# Nanobody design against a universal stress protein

The target was a universal stress protein family member from *Desulfovibrio vulgaris*.

Target sequence: MKLLVPYDGSPQSDKALDTAVHLAQGMGGAIVVVNVVPDLCLMSEEIPAGDCDAVSRALDMNGSVALHRAGEKLKGSGVEVETVMKSGRIVDSILDVAQERSIDCIVIGAHGRHKALRMLLGSVSSKVAELSSCNVLIVK

Starting nanobody, numbered sequentially: DVQLQESGGGLVQAGGSLRLSCAASGSSDEILVMGWWRQAPGKEREFVARILIGGFIDLADSVKGRFTISIDSAENTLALQMNRLKPEDTAVYYCFADGDVKYWGQGTQVTVSS

In silico complex, binder last:
Amino acid sequence: MKLLVPYDGSPQSDKALDTAVHLAQGMGGAIVVVNVVPDLCLMSEEIPAGDCDAVSRALDMNGSVALHRAGEKLKGSGVEVETVMKSGRIVDSILDVAQERSIDCIVIGAHGRHKALRMLLGSVSSKVAELSSCNVLIVK
Amino acid sequence: DVQLQESGGGLVQAGGSLRLSCAASGSSDEILVMGWWRQAPGKEREFVARILIGGFIDLADSVKGRFTISIDSAENTLALQMNRLKPEDTAVYYCFADGDVKYWGQGTQVTVSS
């Protein structure tokens, strides 16, 4: 069984990662951990070009740090782990990785790290659950 | 789709303060920027403040040090705290959200008297 964990270093994504580890340990499974950086320059005209490059670099670095932390956290778990960084639309990128890696279940937290902008809208987890062709486990 | 509703506008004396709120409802999975623009009578709409995914904040030079933008996760609102208001801050203030699609509120009037 292969599990996909969208991960951004938030407490909710940590809970999702912990849950996925327990499931994978019980089943002899593997985990793919994904961080998605949105295409800021392509998706919003309200962000000046100079700002979007700087913000994109910061999000890339934060994502890399988060994935490194996830990898370190899973050392010694006995579970095979792959980390993946994607750039693009968040929900689409998660679903693309699920298909590309033949994921059996997506294990996703209810909220993300930068919930300031996500507080006003439906969560990434709800859209993933709606659109995914594989099982989705939402960790609260 | 997303609906944005501004509140908190009104009449205030120069040097005073107002707090604008923008409530969002509906759903979208790709909001990357939220913020405020304003339009004074007879002028083009101008940028005031924005907050980007990741928490990065940008303010127009004319409001730096006086205005603060924030998101209140408990109340599910975008806020603009406006301090030391000047008559030239008189305008209709519009909330916006942007990512895949741009959404605008209907606007709230702020009037600063001398």
């Amino acid at each position: 069984m292969k599990l996909l964990v969208p991960y951004d270093g938030s407490p909710q994504s940590d809970k999702a990662l912990d849950t996925a580890v327990h499931l994978a340990q019980g089943m002899g499974g593997a985990i793919v951990v994904v961080n998605v950086v949105p295409d800021l320059c392509l998706m919003s005209e309200e962000i000046p070009a100079g700002d979007c490059d700087a913000v994109s670099r910061a999000l890339d670095m934060n994502g890399s740090v988060a994935l490194h932390r996830a990898g370190e956290k899973l050392k010694g778990s006995g579970v095979e782990v792959e980390t993946v960084m994607k750039s693009g639309r968040i929900v689409d990128s998660i679903l693309d990785v699920a298909q590309e890696r033949s994921i059996d279940c997506i294990v996703i937290g209810a909220h993300g790290r930068h919930k300031a902008l996500r507080m006003l809208l439906g969560s990434v987890s709800s859209k993933v659950a709606e659109l995914s062709s594989c099982n989705v486990l939402i960790v609260k | 789709d997303v609906q944005l509703q501004e509140s908190g506008g009104g009449l205030v004396q120069a040097g005073g303060s107002l707090r604008l709120s923008c409530a969002a409802s509906g759903s979208s999975d790709e909001i990357l920027v939220m913020g405020w623009w304003r339009q004074a009578p007879g002028k083009e709409r101008e940028f005031v403040a924005r907050i980007l995914i990741g928490g990065f904040i940008d303010l127009a030079d004319s409001v730096k040090g006086r205005f603060t933008i924030s998101i209140d996760s408990a109340e599910n609102t975008l806020a603009l705290q406006m301090n030391r208001l000047k008559p030239e801050d008189t305008a209709v203030y519009y909330c916006f959200a942007d990512g895949d699609v741009k959404y605008w509120g209907q606007g709230t009037q702020v009037t600063v008297s001398s």

All structures and outcomes here were predicted by computation, and no binding was measured.

## 1. L52F + D58R + D100E

The modelled interface improved, and this design became the running best. In CDR2, Asp58 had lain near the target's Asp51, whereas Arg58 formed a salt bridge with it, plausibly turning repulsion into attraction. Phe52 offered a larger hydrophobic surface to the target's Ile47 and Val55, which leucine had also touched. In CDR3, Glu100 kept the salt bridge to the target's Arg89. The pose shifted as well, and no single replacement could be credited.

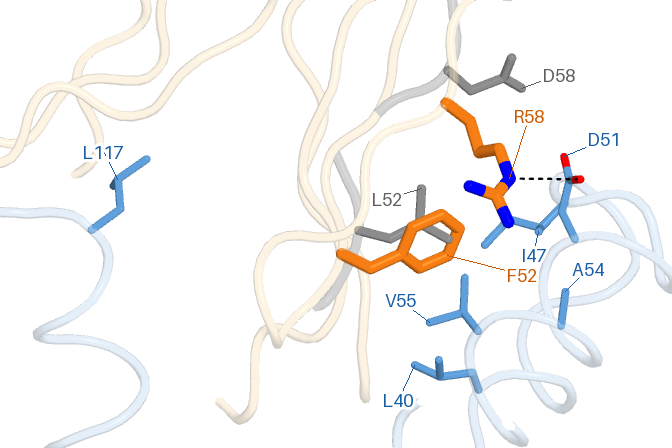
L52F and D58R near the target's Ile47, Asp51 and Val55, with old side chains gray, new ones orange and target residues blue. Dashes in these pictures mark polar contacts in a single prediction; only those that persist from model to model count as bonds in the text.

## 2. F96H

This replacement improved the modelled interface and was carried forward. In the running best, Phe96 of CDR3 had no stable target contact. Histidine, whose ring can donate a hydrogen bond, made one to the target's Glu46, probably suiting that acidic neighbour better. The binder's Ile31 also gained a backbone hydrogen bond with the target's Leu120, although Lys102 lost its salt bridge to the target's Glu46.

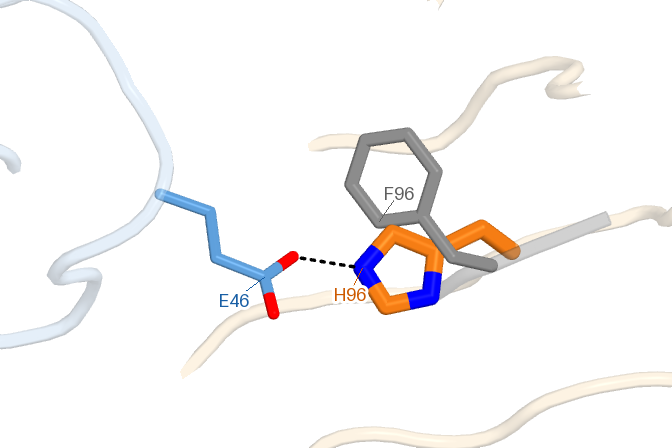
F96H beside the target's Glu46.

## 3. E30D + G99N + E100Y

The modelled interface was essentially unchanged, so the running best stood. In CDR1, the shorter Asp30 held on to the target's Ile90 but lost Arg89 and the hydrogen bond to the Val91 backbone. Tyr100 gave up the salt bridge and lay against the target's Met43 and Arg89, while Asn99, like glycine, only grazed Met43. New packing may have offset the lost polar contacts.

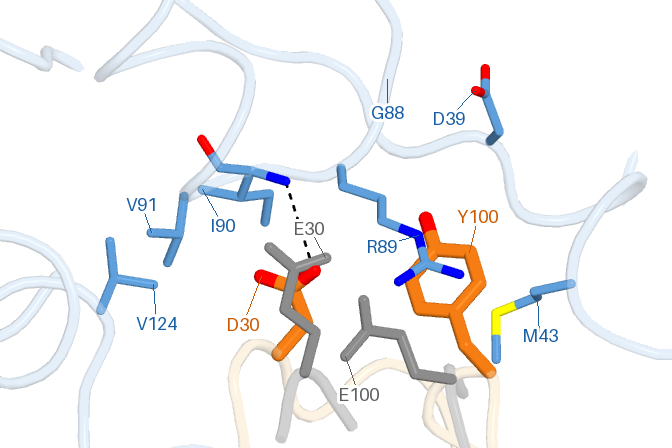
E30D and E100Y near the target's Met43, Arg89, Ile90 and Val91.

## 4. M34V + F52T + H96F

The modelled interface deteriorated sharply, and the design was discarded. The small, polar Thr52 reached the target's Ile47 but no longer Val55, and Phe96 touched the target's Glu46 without histidine's hydrogen bond. Val34 in CDR1 preserved methionine's contacts with the target's Met119 and Leu120, making binder positions 52 and 96 the likelier causes.

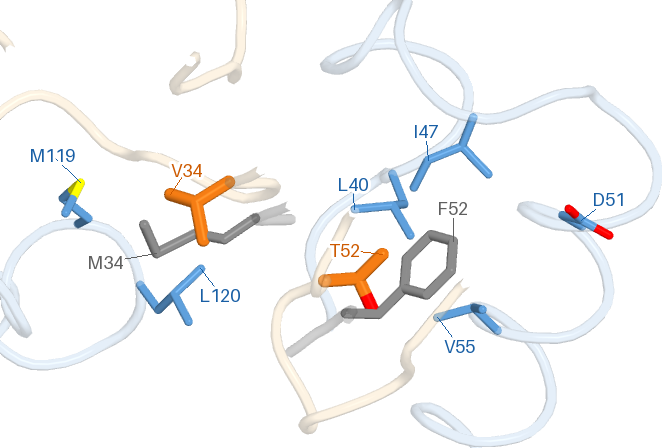
F52T and M34V with the target's Ile47, Val55, Met119 and Leu120.

## 5. E30T + L32S + F52Y

A large deterioration of the modelled interface ruled out this combination. Thr30 lost glutamate's hydrogen bonds to the backbone of the target's Ile90 and Val91. Leu32 in CDR1 had nestled against the target's Pro38, Leu40 and Met43, whereas serine made only glancing contacts. Tyr52 kept the ring's partners and added a hydrogen bond to the target's Asp51, so the CDR1 losses offered the readier explanation, though tyrosine was not tested alone.

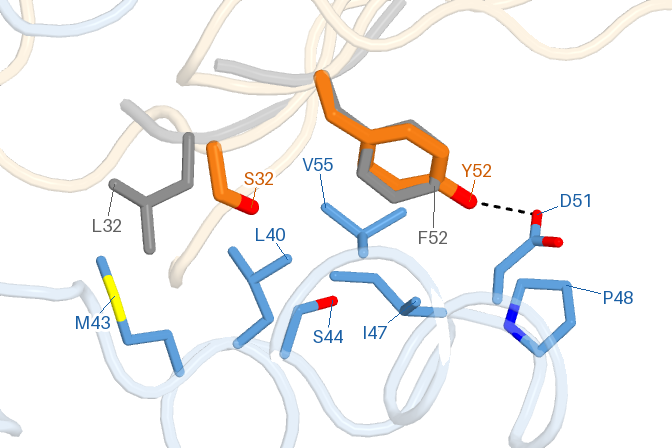
F52Y and L32S near the target's Leu40, Met43, Ile47, Asp51 and Val55.

## 6. F52L + H96F

With these two starting residues restored, the modelled interface deteriorated greatly, and neither was kept. Leu52 still touched the target's Ile47 and Val55, but with a smaller side chain. Phe96 lost the hydrogen bond to the target's Glu46, and the backbone bond between the binder's Ile31 and the target's Leu120 disappeared. Salt bridges gained by the binder's Arg50 and Lys102 evidently did not compensate.

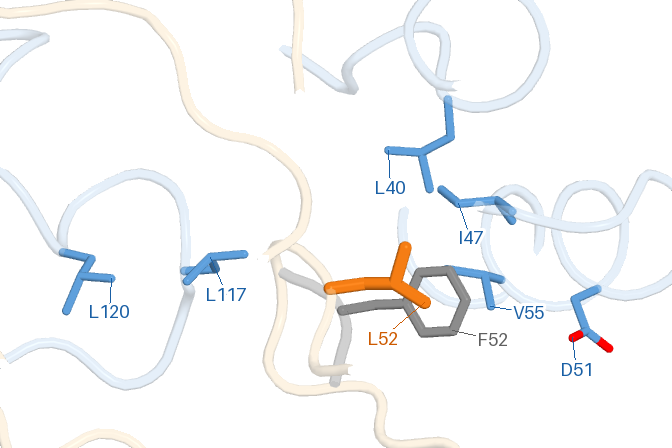
F52L near the target's Leu40, Ile47 and Val55.

## 7. M34V

On its own, this replacement left the modelled interface about the same, and it was not adopted. Valine met the target's Met119 and Leu120 as methionine had, although the binder's Ile31 lost its backbone hydrogen bond. A smaller hydrophobic residue apparently sufficed, which supported attributing the decline in design 4 to the other replacements.

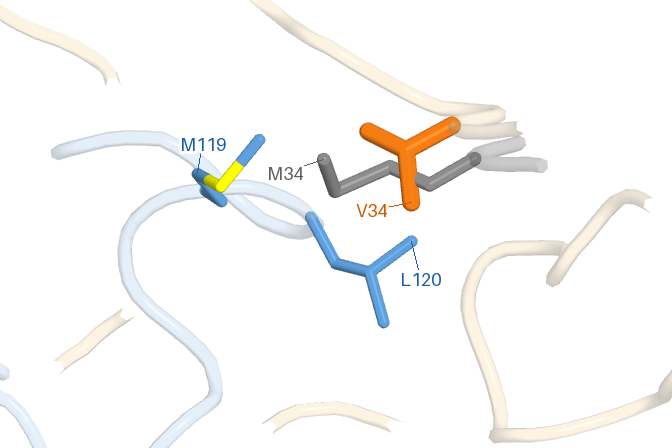
M34V against the target's Met119 and Leu120.

## 8. E30G + F52L

Here the modelled interface deteriorated severely, and the running best was retained. Glycine removed the side chain that had engaged the target's Arg89, Ile90 and Val91, while leucine replaced the ring lying against its Ile47 and Val55. Two separate anchors may have been weakened at once, but the nanobody could not be placed reliably enough to interpret new contacts.

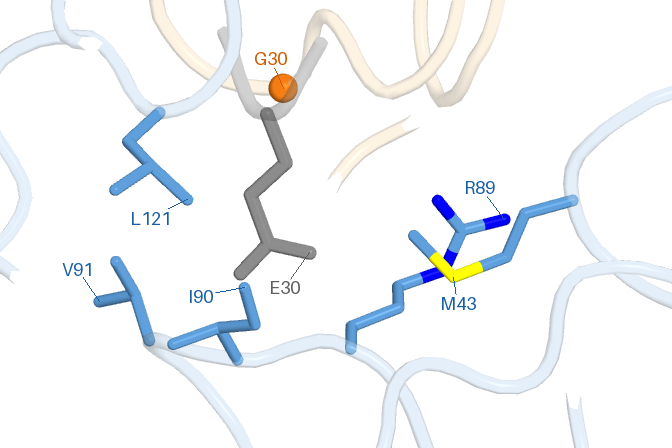
E30G near the target's Arg89, Ile90 and Val91.

## 9. V33L + I53L + G99P

This design was set aside after a steep deterioration in the modelled interface. Leu33 in CDR1 touched the target's Ile47, as valine had. In CDR2, Ile53 had spanned the target's Pro38 and Leu121, but leucine reached only Pro38. Pro99 added contacts with the target's Met43 and Ser44, while the binder's Ile31 lost its backbone hydrogen bond. A poorer fit at position 53 or proline's constraint on CDR3 could have been responsible.

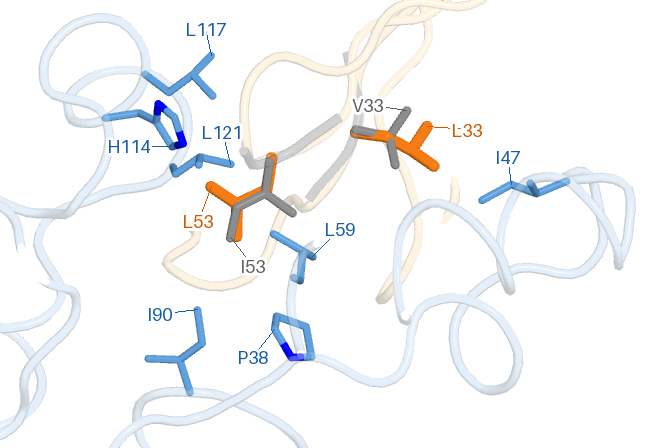
I53L and V33L near the target's Pro38, Ile47 and Leu121.

## 10. D29N + D98R

The modelled interface improved, making this the new running best. Asp98 in CDR3 had hydrogen-bonded to the target's Ser44 but placed a negative charge near Glu46. Arg98 formed salt bridges with the target's Glu45 and Glu46, rested against Ser44 and hydrogen-bonded to the Met43 backbone. The binder's Lys102 also paired with the target's Glu45. In CDR1, Asn29 gave up a salt bridge to the target's Lys127, so the charge reversal facing the acidic loop was the more plausible source of the gain.

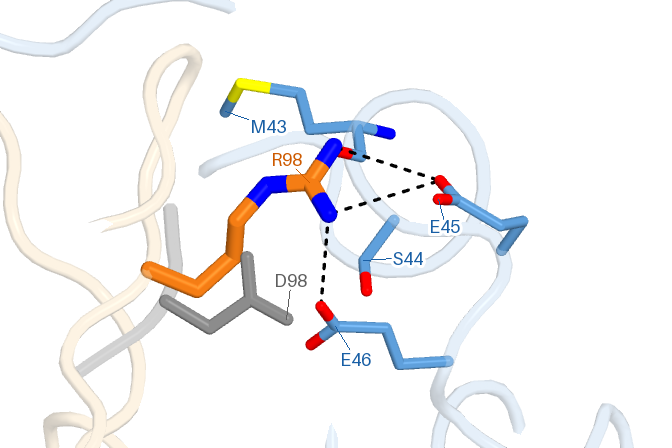
D98R beside the target's Met43, Ser44, Glu45 and Glu46.

## 11. I31Y

Tyrosine at this CDR1 position caused the modelled interface to deteriorate and was not kept. It preserved both the side-chain contact and the backbone hydrogen bond with the target's Leu120. However, the adjacent Glu30 lost its hold on the target's Arg89 and the Ile90 backbone, suggesting that the bulkier ring disturbed the loop.

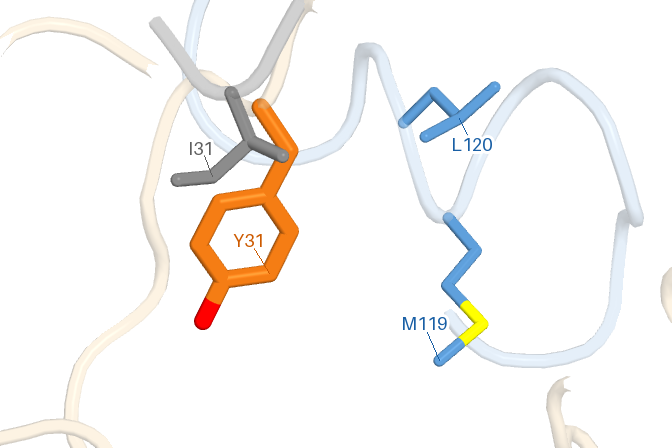
I31Y beside the target's Met119 and Leu120.

## 12. M34G + I53T

The modelled interface deteriorated, and both replacements were dropped. Gly34 had no side chain to offer the target's Met119 and Leu120. Thr53 only brushed the target's Pro38 and lost Leu121, both partners of isoleucine. Reduced hydrophobic burial was the likely cost, although it could not be divided between the two positions.

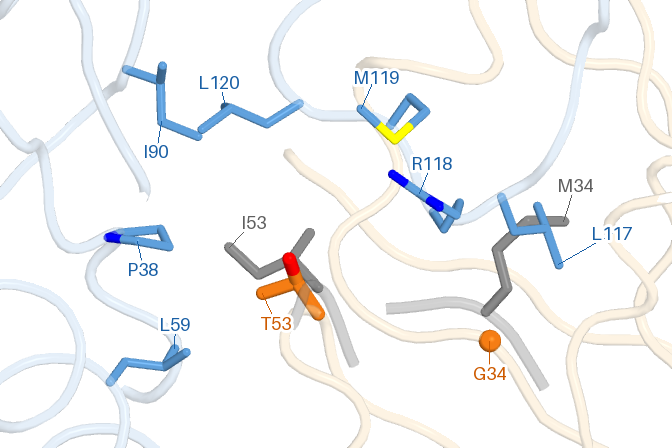
I53T and M34G near the target's Pro38, Met119 and Leu120.

## 13. S28F

No appreciable change in the modelled interface followed, and serine was retained. Ser28 in CDR1 had skimmed the target's Leu121, Gly122 and Ser123, while phenylalanine settled against Met119 and Gly122. The added contact brought no advantage, perhaps because this position lay at the rim of the interface.

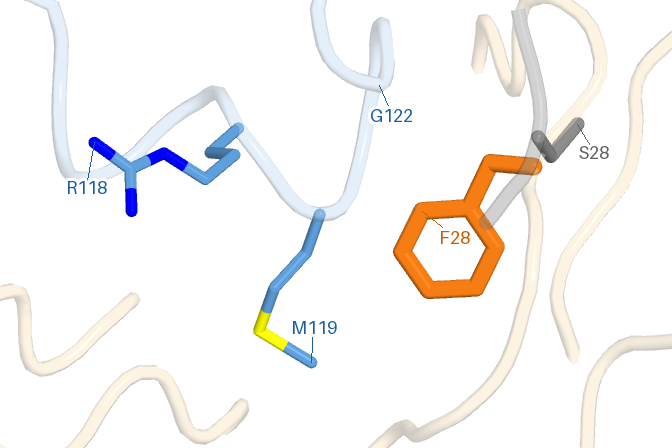
S28F near the target's Met119 and Gly122.

## 14. N29D + M34V + V101T

The modelled interface held steady, leaving the running best in place. Asp29 did not recover its salt bridge to the target's Lys127, and neither valine nor threonine at CDR3 position 101 had a lasting contact. Val34 now touched the target's Leu117 instead of Met119 and Leu120. That Asp29 could return without evident cost pointed further to Arg98 as the useful replacement in design 10.

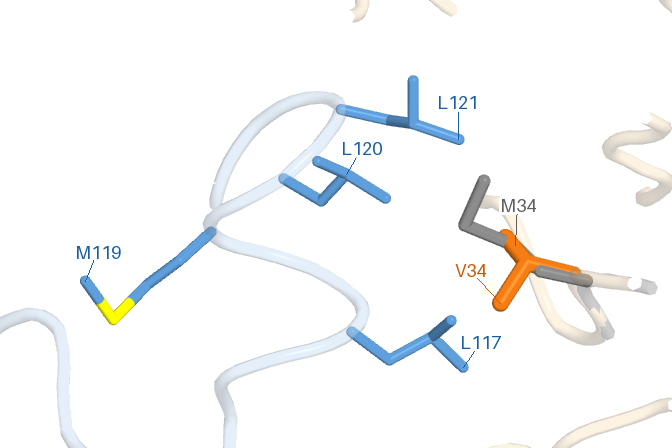
M34V near the target's Leu117, Met119 and Leu120.

## 15. F52I + F56G

This pair produced a major deterioration of the modelled interface and was discarded. Phe56 in CDR2 had covered the target's Val55, Ala58 and Leu59, and glycine maintained none of these contacts. Ile52 left the target's Leu40 and Ile47 for Ala58, keeping only Val55. The nanobody adopted a different pose, suggesting that the two rings together had helped seat it on this hydrophobic helical surface.

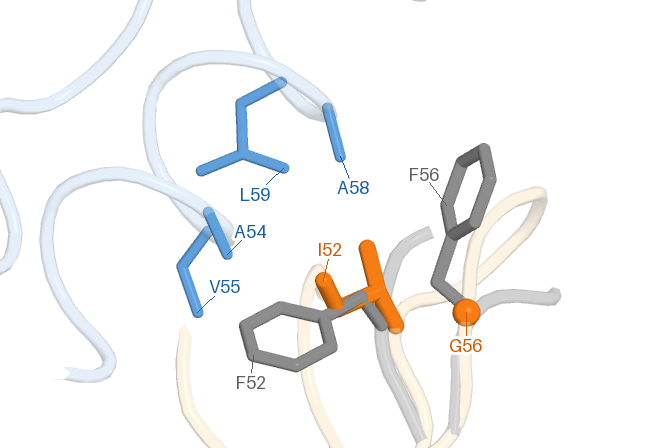
F52I and F56G near the target's Val55, Ala58 and Leu59, with the old binder laid onto the new pose.

## 16. R58A + H96F + R98A

The modelled interface deteriorated with these replacements, and none was carried forward. Ala58 lost the salt bridge to the target's Asp51, Phe96 the hydrogen bond to its Glu46, and Ala98 the salt bridges to its Glu45 and Glu46. The binder's Arg50 picked up the target's Asp51, but this apparently could not make up for the missing polar partners.

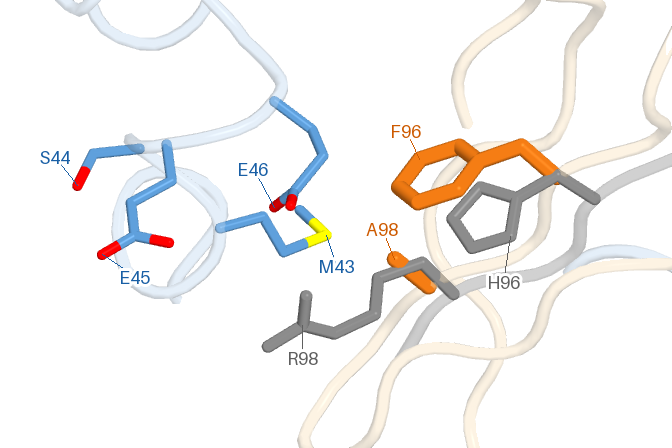
R98A and H96F near the target's Met43, Ser44, Glu45 and Glu46.

## 17. R58Y

The modelled interface neither improved nor deteriorated noticeably, so arginine stayed. Tyrosine exchanged the salt bridge for close contact with the target's Asp51 and Val55. A positive charge was therefore dispensable here, and any benefit of D58R may have come from removing repulsion and supplying a large side chain.

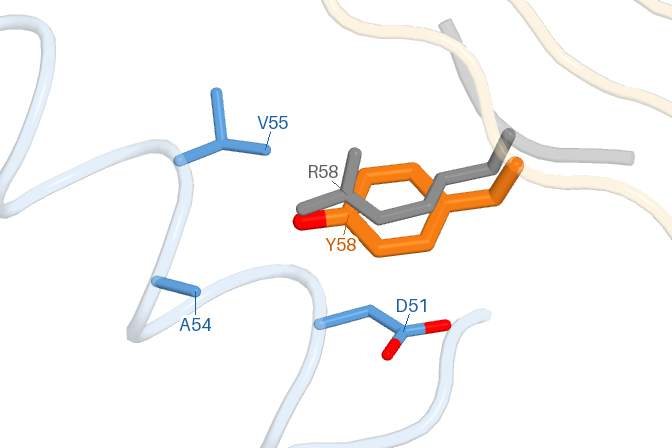
R58Y beside the target's Asp51 and Val55.

## 18. S28A + F52I

The modelled interface deteriorated markedly, and the running best was kept. Ala28, like serine, hardly met the target. Ile52 retained the target's Leu40, Ile47 and Val55 as partners, although the binder's Arg98 lost its salt bridge to the target's Glu45. The contacts did not explain so large a decline. Since position 28 had tolerated phenylalanine, a poorer fit of branched isoleucine in place of the flat ring at 52 was the likelier cause.

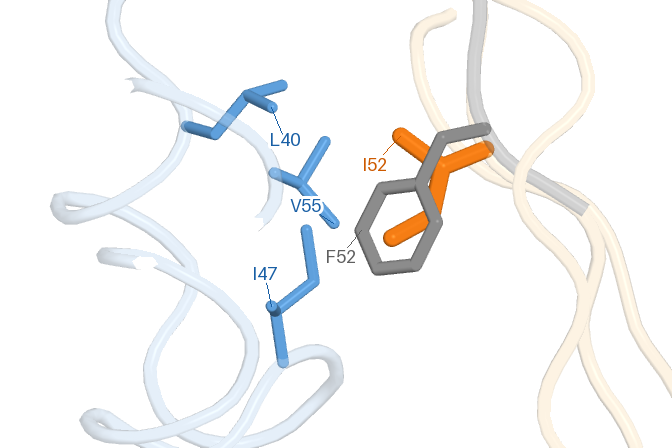
F52I against the target's Leu40, Ile47 and Val55.

## What the target wants from a binder

Design 10 was the overall best, carrying D29N + L52F + D58R + F96H + D98R + D100E. Its modelled interface was greatly improved over the start, and was predicted with moderate confidence.

Final sequence: DVQLQESGGGLVQAGGSLRLSCAASGSSNEILVMGWWRQAPGKEREFVARIFIGGFIRLADSVKGRFTISIDSAENTLALQMNRLKPEDTAVYYCHARGEVKYWGQGTQVTVSS

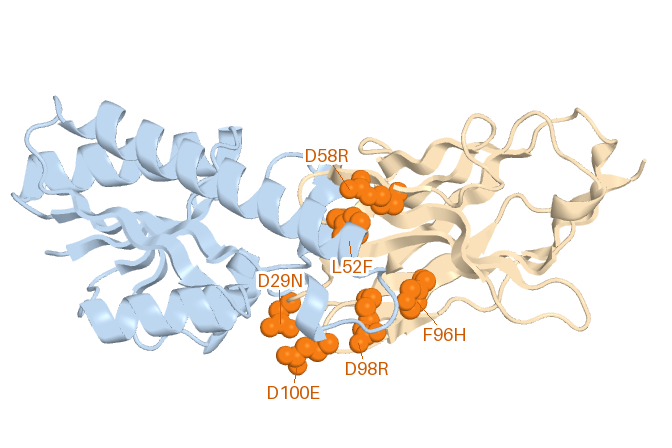
The final complex, with the target pale blue, the binder pale orange and side chains that differ from the start as orange spheres.

The predictions favored hydrophobic bulk over the target's Leu40, Ile47, Val55 and Leu59, supplied by the binder's Phe52 and Phe56. Every design that replaced Phe52 fared far worse, although each carried other replacements too. The binder's Leu32 and Ile53 covered the surface around the target's Pro38, while Ile31 and either methionine or valine at 34 served the stretch around its Leu120.

Facing the target's acidic Glu45 and Glu46, the predictions favored a hydrogen-bond donor and a positive charge, provided by His96 and Arg98. Binder position 58 accepted arginine or tyrosine opposite the target's Asp51. An acidic residue at binder position 30 maintained hydrogen bonding to the target's Ile90 backbone, whereas positions 28, 29, 100 and 101 appeared more permissive.

The features to avoid, on these predictions, were negative charges beside the target's Glu46 and Asp51, small or polar replacements for the hydrophobic anchors, phenylalanine at binder position 96 and tyrosine at 31.